Side-chain replacements in a nanobody against Salmonella single-stranded DNA-binding protein

The target is a single-stranded DNA-binding protein from Salmonella enterica, and the sequence used may be one domain of it.

Target sequence: MKRMAAQITAYGLLVEEPQTKTARNGAKMAVSRLAVYLPCDSSRNGQTTLWLSLVAFGEQADTLTGHRKGDVIIVSGGMRSARRRGKNGKVIRGYQVSADIIEPYRATGTQEATAQA

The site lies across several strands, where target Tyr11, Leu13, Tyr37, Trp51 and Val72 offer nonpolar surface. Beside them are two polar loops, one carrying Asn45 and the other Arg68 and Lys69, which lead into Gly70 and Asp71.

Starting nanobody sequence: QLQLQESGPGLVKPSETLSLTCTVSGGSVSDRDYLWGWIRQPPGKGLEWIGHISYRGSTLYNPSLENRVTISVDTSKNQFSLKLSSVTAADTAVYYCARAAFSDPDNLHRGQGTLVTVSS

Here is the predicted structure of the unmutated complex.
Amino acid sequence: MKRMAAQITAYGLLVEEPQTKTARNGAKMAVSRLAVYLPCDSSRNGQTTLWLSLVAFGEQADTLTGHRKGDVIIVSGGMRSARRRGKNGKVIRGYQVSADIIEPYRATGTQEATAQA
Amino acid sequence: QLQLQESGPGLVKPSETLSLTCTVSGGSVSDRDYLWGWIRQPPGKGLEWIGHISYRGSTLYNPSLENRVTISVDTSKNQFSLKLSSVTAADTAVYYCARAAFSDPDNLHRGQGTLVTVSS
Repeated sequence: MKRMAAQITAYGLLVEEPQTKTARNGAKMAVSRLAVYLPCDSSRNGQTTLWLSLVAFGEQADTLTGHRKGDVIIVSGGMRSARRRGKNGKVIRGYQVSADIIEPYRATGTQEATAQA
Repeated sequence: QLQLQESGPGLVKPSETLSLTCTVSGGSVSDRDYLWGWIRQPPGKGLEWIGHISYRGSTLYNPSLENRVTISVDTSKNQFSLKLSSVTAADTAVYYCARAAFSDPDNLHRGQGTLVTVSS
């Protein structure tokens, strides 16, 4: 793992269907977007959203595309600033995570039996 | 017109389970564009996000409550519910059910709210 000034482990909601892409060097990659809900008692709804653009390569790209919009996942990886164009055409500064770890999030509650096929 | 109506007991004894139901009309709990959730406001305090459930059944909870909270959906009744176990006086609050859009999850449509008091 290369040293990065910021590393993040977070879980959140996939708000876009993961999309397969090819990186400029030909490597397999996938992209999506994660909404991380942060409790915030000073906000009008008791929470605020941290938006993370996800990028994954190789095996992690396959893992990411195995998920769907509406899934809750755990991601871990290096975080960097990124620019994107908003709906109104203005440049918006956001964050991108190179997901080195992608796991399903297991919610508290009833444990479901899994039948192996 | 979307309407959200909370229902459930207004008084719960300490150590028991708080259970609320939200009945949805003018929309569907199965709608792929929305999340269904709960927030609460203890007396004299700010709002606290509890959690939500997606159309795929995935849940996301406030970490401070995660070990005690279950949110579930009954699609046949177009309802979703909250269970909060092992309640104490600190869980006394006005509880709101809410709908949030995937594209703008900070923008909630919430119900009128229902006061739940935890008392011996």

The binder meets this site with its three variable loops, CDR1 to CDR3, and part of its framework. Numbering is sequential along each chain and follows no antibody scheme. Nothing here was measured in the laboratory: structures and outcomes alike are computed. Each round makes one or two replacements in the binder and compares the result with the current lead, initially the starting design.

Round 1 changes Leu108 to Ile in CDR3, where the leucine rests against target Asn45. Predicted binding is essentially unchanged, and the current lead stays. Isoleucine touches the same residue, while binder Ile39 gains a contact with it and binder Asp106 loses a backbone hydrogen bond to it. Either branching pattern seems acceptable here.

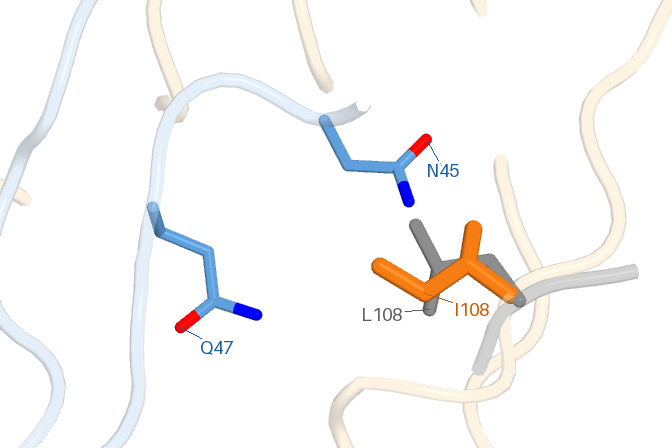
Leu108 to Ile, with the old side chain in gray, the new one in orange, and target Asn45 and Gln47 in blue. Only one of the repeated predictions is pictured each time, with dashes for its possible hydrogen bonds; a bond that most other predictions lack is treated as absent in the text.

Round 2 changes Ser103 to Tyr, at a CDR3 position that only grazes target Trp51. The variant ranks about level and is not kept. Tyrosine lies against target Val15, Lys69 and Lys87, and hydrogen bonds to Lys69 and the Val15 backbone. These additions bring no evident gain, perhaps because removing water from polar groups costs as much as the new bonds return.

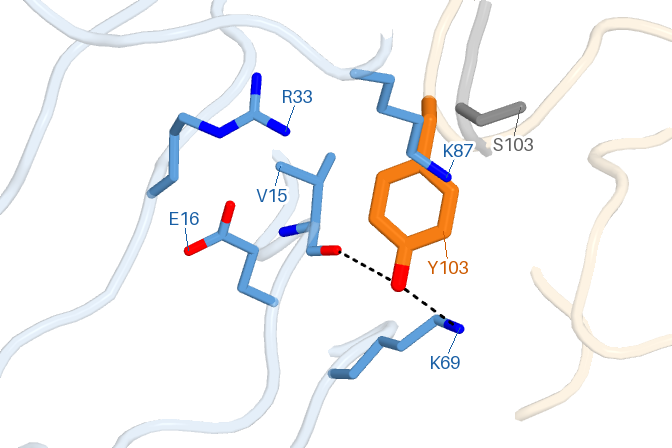
Ser103 to Tyr, with target Val15, Lys69 and Lys87.

Round 3 changes Tyr55 to Leu in CDR2. The tyrosine hydrogen bonds to the backbone of target Lys69. This replacement is predicted to destabilize the complex and is dropped. Leucine finds no lasting contact with the target, probably because it lacks the reach and flat face of an aromatic ring.

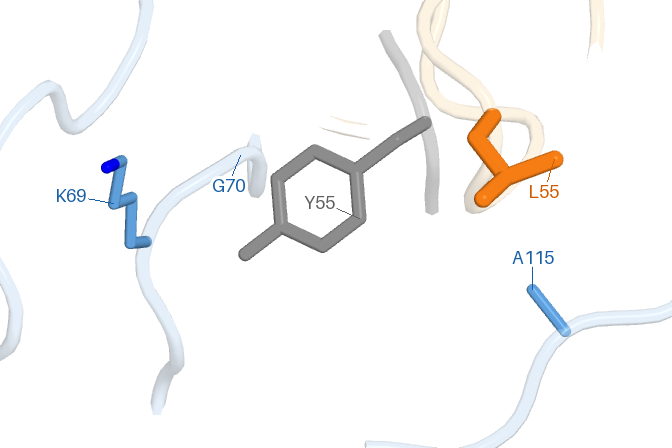
Tyr55 to Leu, with target Lys69 and Gly70.

Round 4 combines Arg32 to Asn in CDR1 with Ser54 to Arg in CDR2. The original arginine sits near the like charge of target Arg68, and the serine brushes target Gly70. Predicted binding is weaker, so neither is kept. Asn32 makes no steady contact, Arg54 only skims target Lys69 and Gly70, and the binder shifts, losing the hydrogen bond from its Tyr55. A bulky cation may fit poorly beside this positive loop, though the two effects cannot be separated.

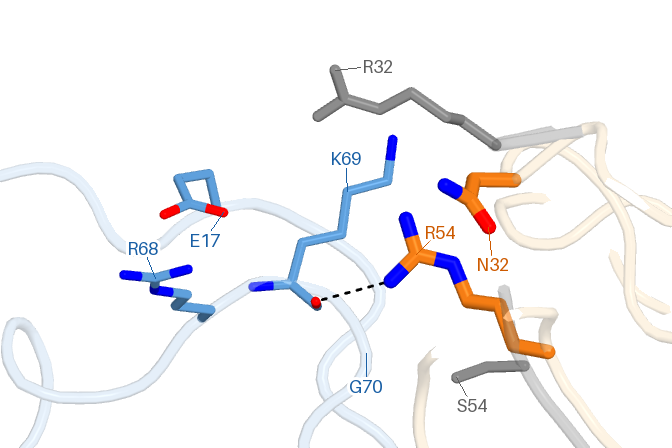
Arg32 to Asn and Ser54 to Arg, with target Glu17, Arg68, Lys69 and Gly70.

Round 5 changes Phe102 to Leu in CDR3, where the ring covers target Leu13, Val15, Lys69 and Gly70. The ranking hardly moves, and phenylalanine stays. Leucine holds on to Leu13 and Lys69, and binder Asp33 gains a salt bridge to that lysine, which may offset the lost packing. A ring appears dispensable at this position.

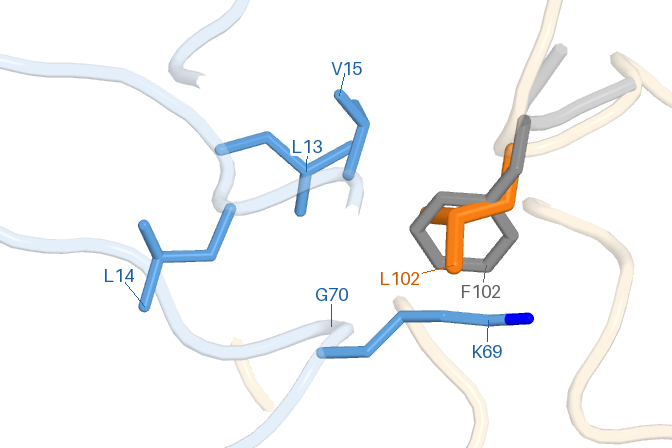
Phe102 to Leu, with target Leu13, Val15, Lys69 and Gly70.

Round 6 changes Asp106 to Arg in CDR3. The aspartate hydrogen bonds to target Gln47 and Thr49 and, through its own backbone, to target Asn45. The variant ranks lower and is set aside. Arginine loses these bonds and merely grazes Asn45. A short hydrogen bond acceptor probably suits this polar patch better than a long, positive donor.

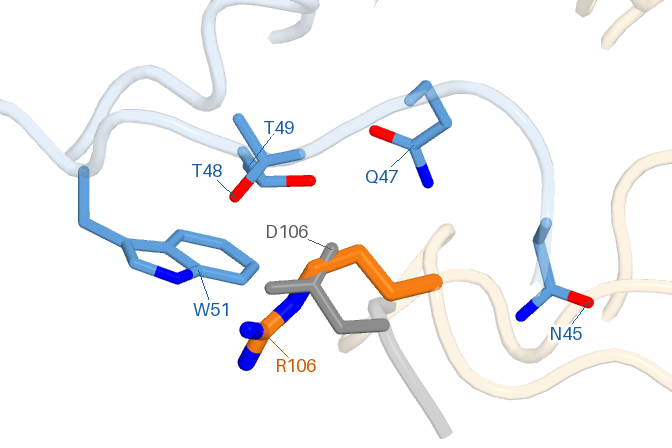
Asp106 to Arg, with target Asn45, Gln47 and Thr49.

Round 7 pairs Tyr55 to Val with Phe102 to Tyr. The old tyrosine bonds to the target's Lys69 backbone, and the phenylalanine lies over target Leu13, Val15, Lys69 and Gly70. Together they are predicted to destabilize the complex, and the current lead stands. Tyr102 keeps the same partners, whereas Val55 has no steady contact. Losing the ring at 55 is the likelier cause, in line with round 3.

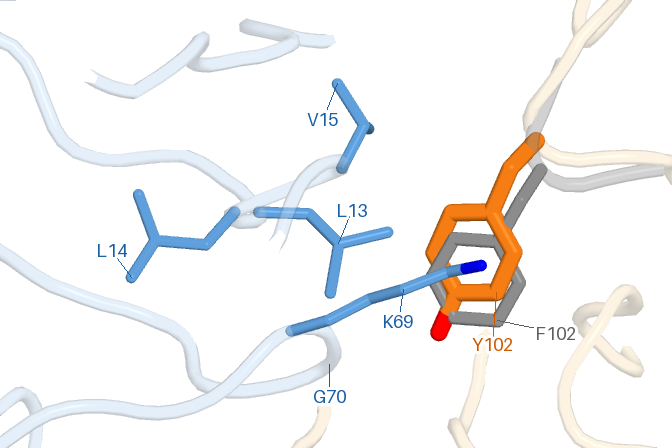
Phe102 to Tyr, with target Leu13, Val15, Lys69 and Gly70.

Round 8 combines Leu60 to Lys in CDR2 with Phe102 to Tyr. The leucine nestles among target Tyr11, Tyr37 and Val72, while the phenylalanine covers the patch around target Leu13. Predicted binding is far weaker, and the pair is discarded. The variant cannot be placed reliably on the target, so its contacts are unknown. Since Tyr102 kept its packing in round 7, suspicion falls on burying a charge at 60.

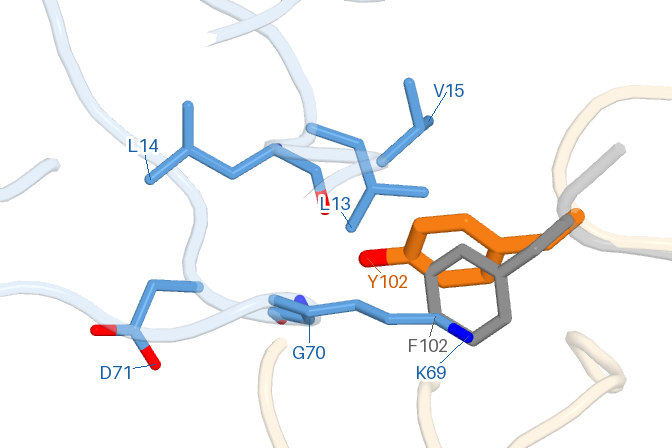
Phe102 to Tyr, with the variant laid onto the earlier design's pose beside target Leu13, Val15 and Lys69.

Round 9 changes Ser58 to Ala and Leu60 to Ile, both in CDR2. The serine bonds to the backbone of target Gly70 and touches target Val72, and the leucine contacts target Tyr11, Tyr37 and Val72. The pair is predicted to stabilize the complex, and this variant becomes the current lead. Ala58 lies against target Asp71 and Val72, and Ile60 against target Tyr11, Gly12 and Tyr37. Binder Leu35, Trp49 and Ser54 also gain packing. A snugger overall fit may outweigh the lost hydrogen bond, but neither replacement can be credited alone.

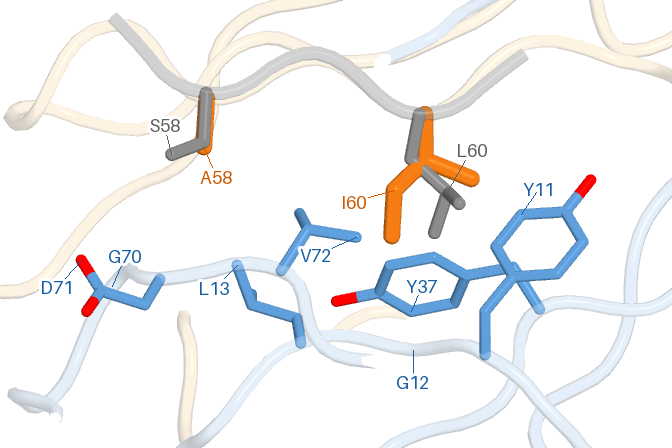
Ser58 to Ala and Leu60 to Ile, with target Tyr11, Gly12, Tyr37, Asp71 and Val72.

Round 10 changes Asp106 to Lys. In the current lead, the aspartate hydrogen bonds to target Asn45, Gln47 and Thr49 and touches Thr48. Predicted binding is weaker, so aspartate remains. Lysine makes only glancing contact with Asn45, and binder Pro105 loses its packing against Thr49. As with arginine, length, charge or both seem ill suited to this patch.

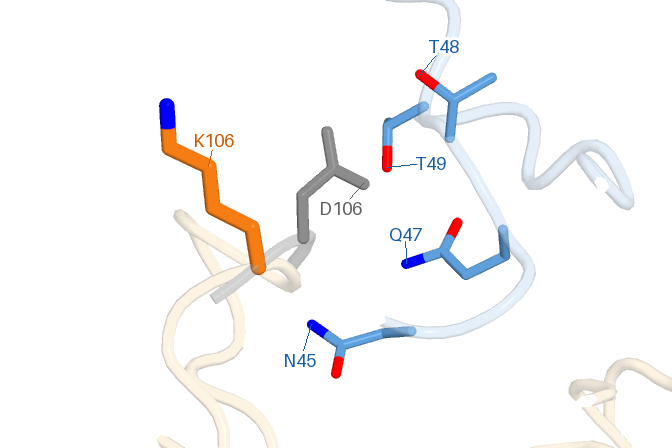
Asp106 to Lys, with target Asn45, Gln47, Thr48 and Thr49.

Round 11 joins Tyr61 to Met in CDR2 with Leu108 to Thr. The old residues touch target Ala107 and Asn45, respectively. Predicted stability is about the same, and neither is carried forward. The Met61 backbone hydrogen bonds to target Tyr11, and Thr108 still meets Asn45. Contacts elsewhere are both gained and lost, and may roughly cancel.

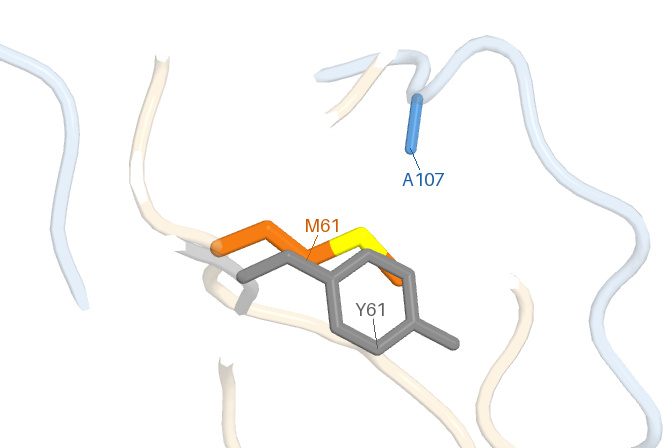
Tyr61 to Met, with target Ala107.

Round 12 changes Ser103 to Gly and Asp106 to Lys. The serine now has no steady target contact, while the aspartate bonds to target Asn45, Gln47 and Thr49. This variant ranks far lower and is dropped. The binder shifts, Lys106 has no lasting partner, and Gly103 just brushes target Trp51. The loss is larger than with lysine alone, suggesting that flexible glycine further loosens a loop already missing its polar anchor.

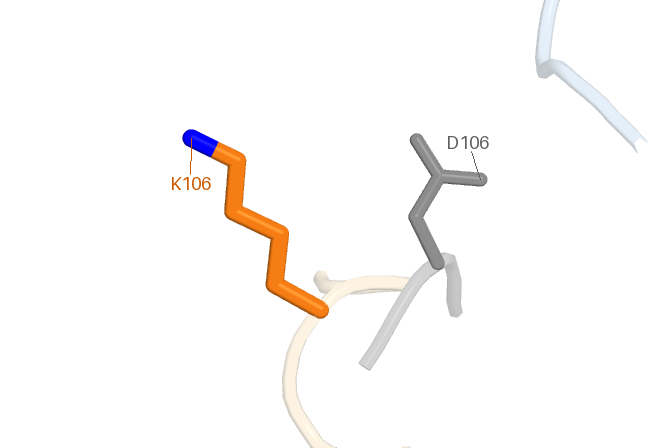
Asp106 to Lys, with the old binder laid onto the new pose and no target residue close enough to draw.

Round 13 changes Phe102 to Met, replacing the ring that rests on target Leu13, Val15, Lys69 and Gly70. Predicted binding is stronger, and Met102 joins the current lead. Methionine touches the same residues. Elsewhere, binder Arg56 gains packing against target Asp71, while binder Asp106 loses its bonds to target Asn45 and Gln47. The contacts do not clearly explain the gain, though a flexible nonpolar chain may follow this surface better than a rigid ring.

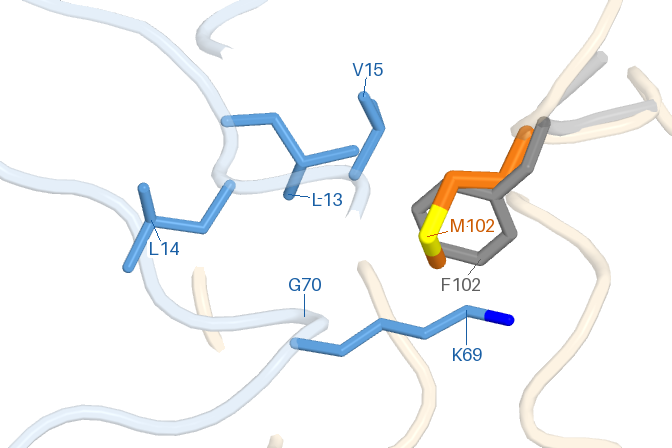
Phe102 to Met, with target Leu13, Val15, Lys69 and Gly70.

Round 14 combines Ala58 to Phe with Met102 to Pro. The alanine touches target Asp71 and Val72, and the methionine spans target Leu13, Val15, Lys69 and Gly70. The pair is predicted to destabilize the complex greatly and is not kept. Phe58 retains alanine's partners and adds target Ala107, but Pro102 reaches only Leu13. Proline's short reach and constrained backbone could be responsible, as could the added bulk at 58.

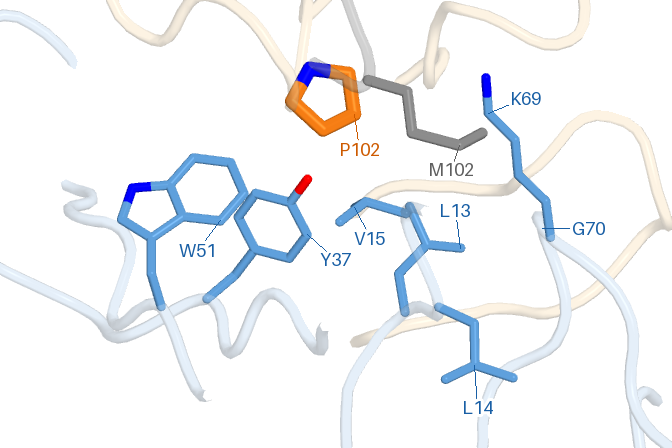
Met102 to Pro, with target Leu13, Val15, Lys69 and Gly70.

Round 15 changes Ser54 to Asn and Tyr55 to Phe. The serine now touches target Gly70 and the tyrosine target Lys69, each hydrogen bonding to its partner's backbone. The variant ranks higher and takes over as the current lead. Asn54 preserves the bond to Gly70, and Phe55 lies against Lys69 and Gly70, while binder Ala58 loses its packing. Neither replacement is tested alone, but alongside the leucine and valine variants, this suggests that the ring at 55 matters more than its hydroxyl.

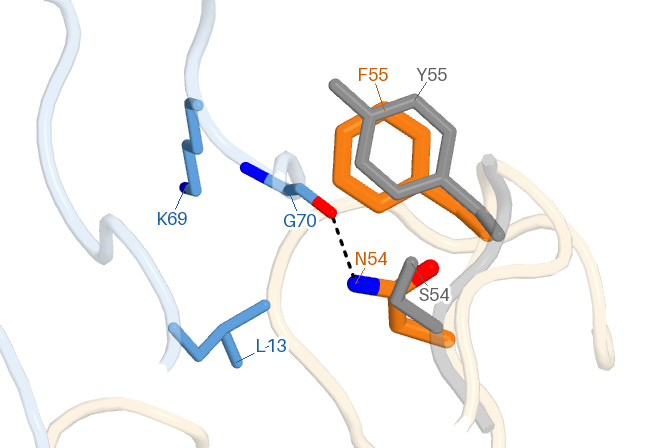
Ser54 to Asn and Tyr55 to Phe, with target Leu13, Lys69 and Gly70.

Round 16 pairs Ile60 to Asp with Leu108 to Phe. The isoleucine sits against target Gly12, Tyr37 and Val72, and the leucine against target Asn45. Predicted binding is far weaker, leaving the current lead in place. No reliable arrangement of the complex emerges. As in round 8, a charge on the nonpolar strand surface is the likely problem, although the larger residue at 108 may contribute.

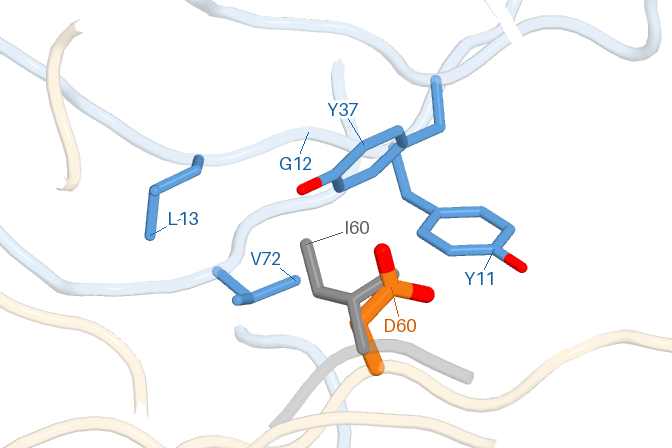
Ile60 to Asp, with target Tyr11, Gly12, Tyr37 and Val72.

Round 17 changes Asp33 to Glu in CDR1 and Asn54 to Tyr. The aspartate forms a salt bridge with target Lys69, and the asparagine bonds to the backbone of target Gly70. The result ranks lower and is set aside. Glu33 keeps the salt bridge, but Tyr54 rests on Gly70 without the hydrogen bond, and binder His52 and Phe55 each lose packing. A large ring at 54 may disturb its CDR2 neighbors, though its effect is not isolated.

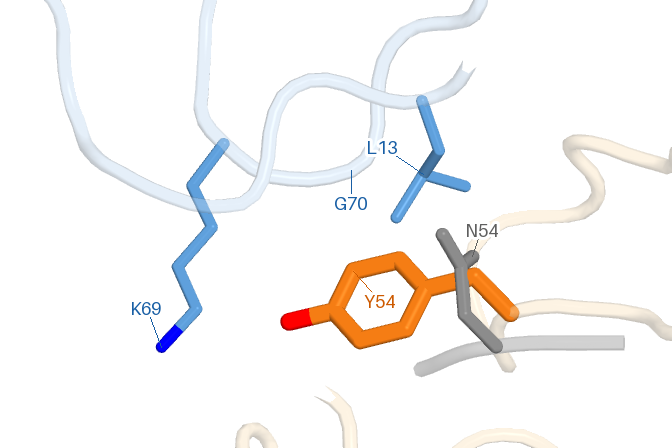
Asn54 to Tyr, with target Leu13, Lys69 and Gly70.

Round 18 combines Phe55 to Tyr with Pro105 to Leu in CDR3. The phenylalanine contacts target Lys69 and Gly70, and the proline tucks against target Tyr37, Thr49 and Trp51. The pair is predicted to destabilize the complex severely and is dropped. Tyr55 regains the bond to the Lys69 backbone in place of its packing, Leu105 misses Thr49, and binder Arg32 loses a salt bridge to target Glu17. Earlier leads carried Tyr55, so losing proline's compact, rigid ring is the more plausible main cause.

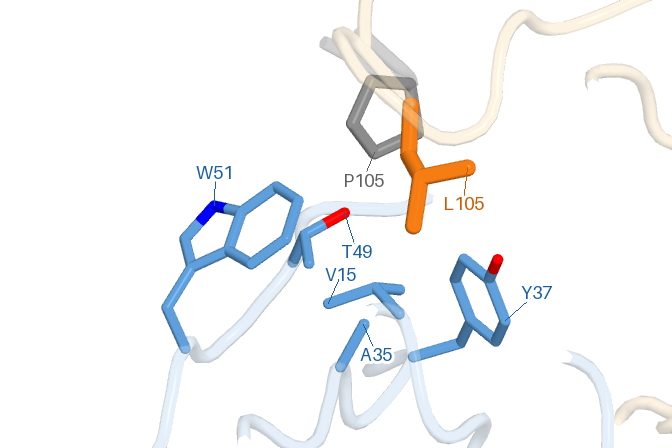
Pro105 to Leu, with target Tyr37, Thr49 and Trp51.

The best design overall is the lead from round 15, which carries Ser54 to Asn, Tyr55 to Phe, Ser58 to Ala, Leu60 to Ile and Phe102 to Met. It ranks far higher than the start, and its interface is predicted with confidence.

Final nanobody sequence: QLQLQESGPGLVKPSETLSLTCTVSGGSVSDRDYLWGWIRQPPGKGLEWIGHINFRGATIYNPSLENRVTISVDTSKNQFSLKLSSVTAADTAVYYCARAAMSDPDNLHRGQGTLVTVSS

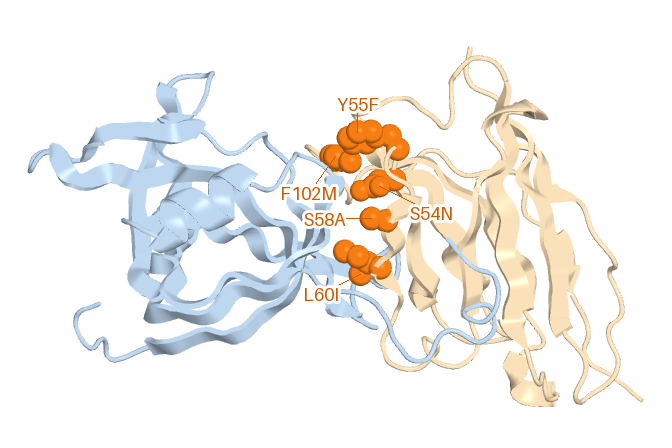
The whole final complex, with the target in pale blue, the binder in pale orange and the side chains that differ from the start as orange spheres.

Against this target, the predictions favor a nonpolar center with well-fitted polar edges. In the center, they favor a branched hydrophobic residue at binder position 60 over target Tyr37 and Val72, methionine at 102 over target Leu13, and proline at 105 against target Tyr37 and Trp51. Binder Leu35, Trp49 and His52 add packing around Tyr37, and a small alanine at 58 does well in combination with Ile60.

At the edges, they favor an aromatic ring at binder position 55 and a compact hydrogen bonding residue at 54, beside target Lys69 and Gly70, with aspartate at 106 near target Asn45. Binder Asp33 and Arg56 supply salt bridges to target Lys69 and Asp71, while binder positions 61, 103 and 108 tolerate some variation. The predictions argue most directly against a long positive side chain at 106 or an aliphatic one at 55. Paired replacements also caution against a charge at 60, bulk at 54, proline at 102 and giving up the proline at 105.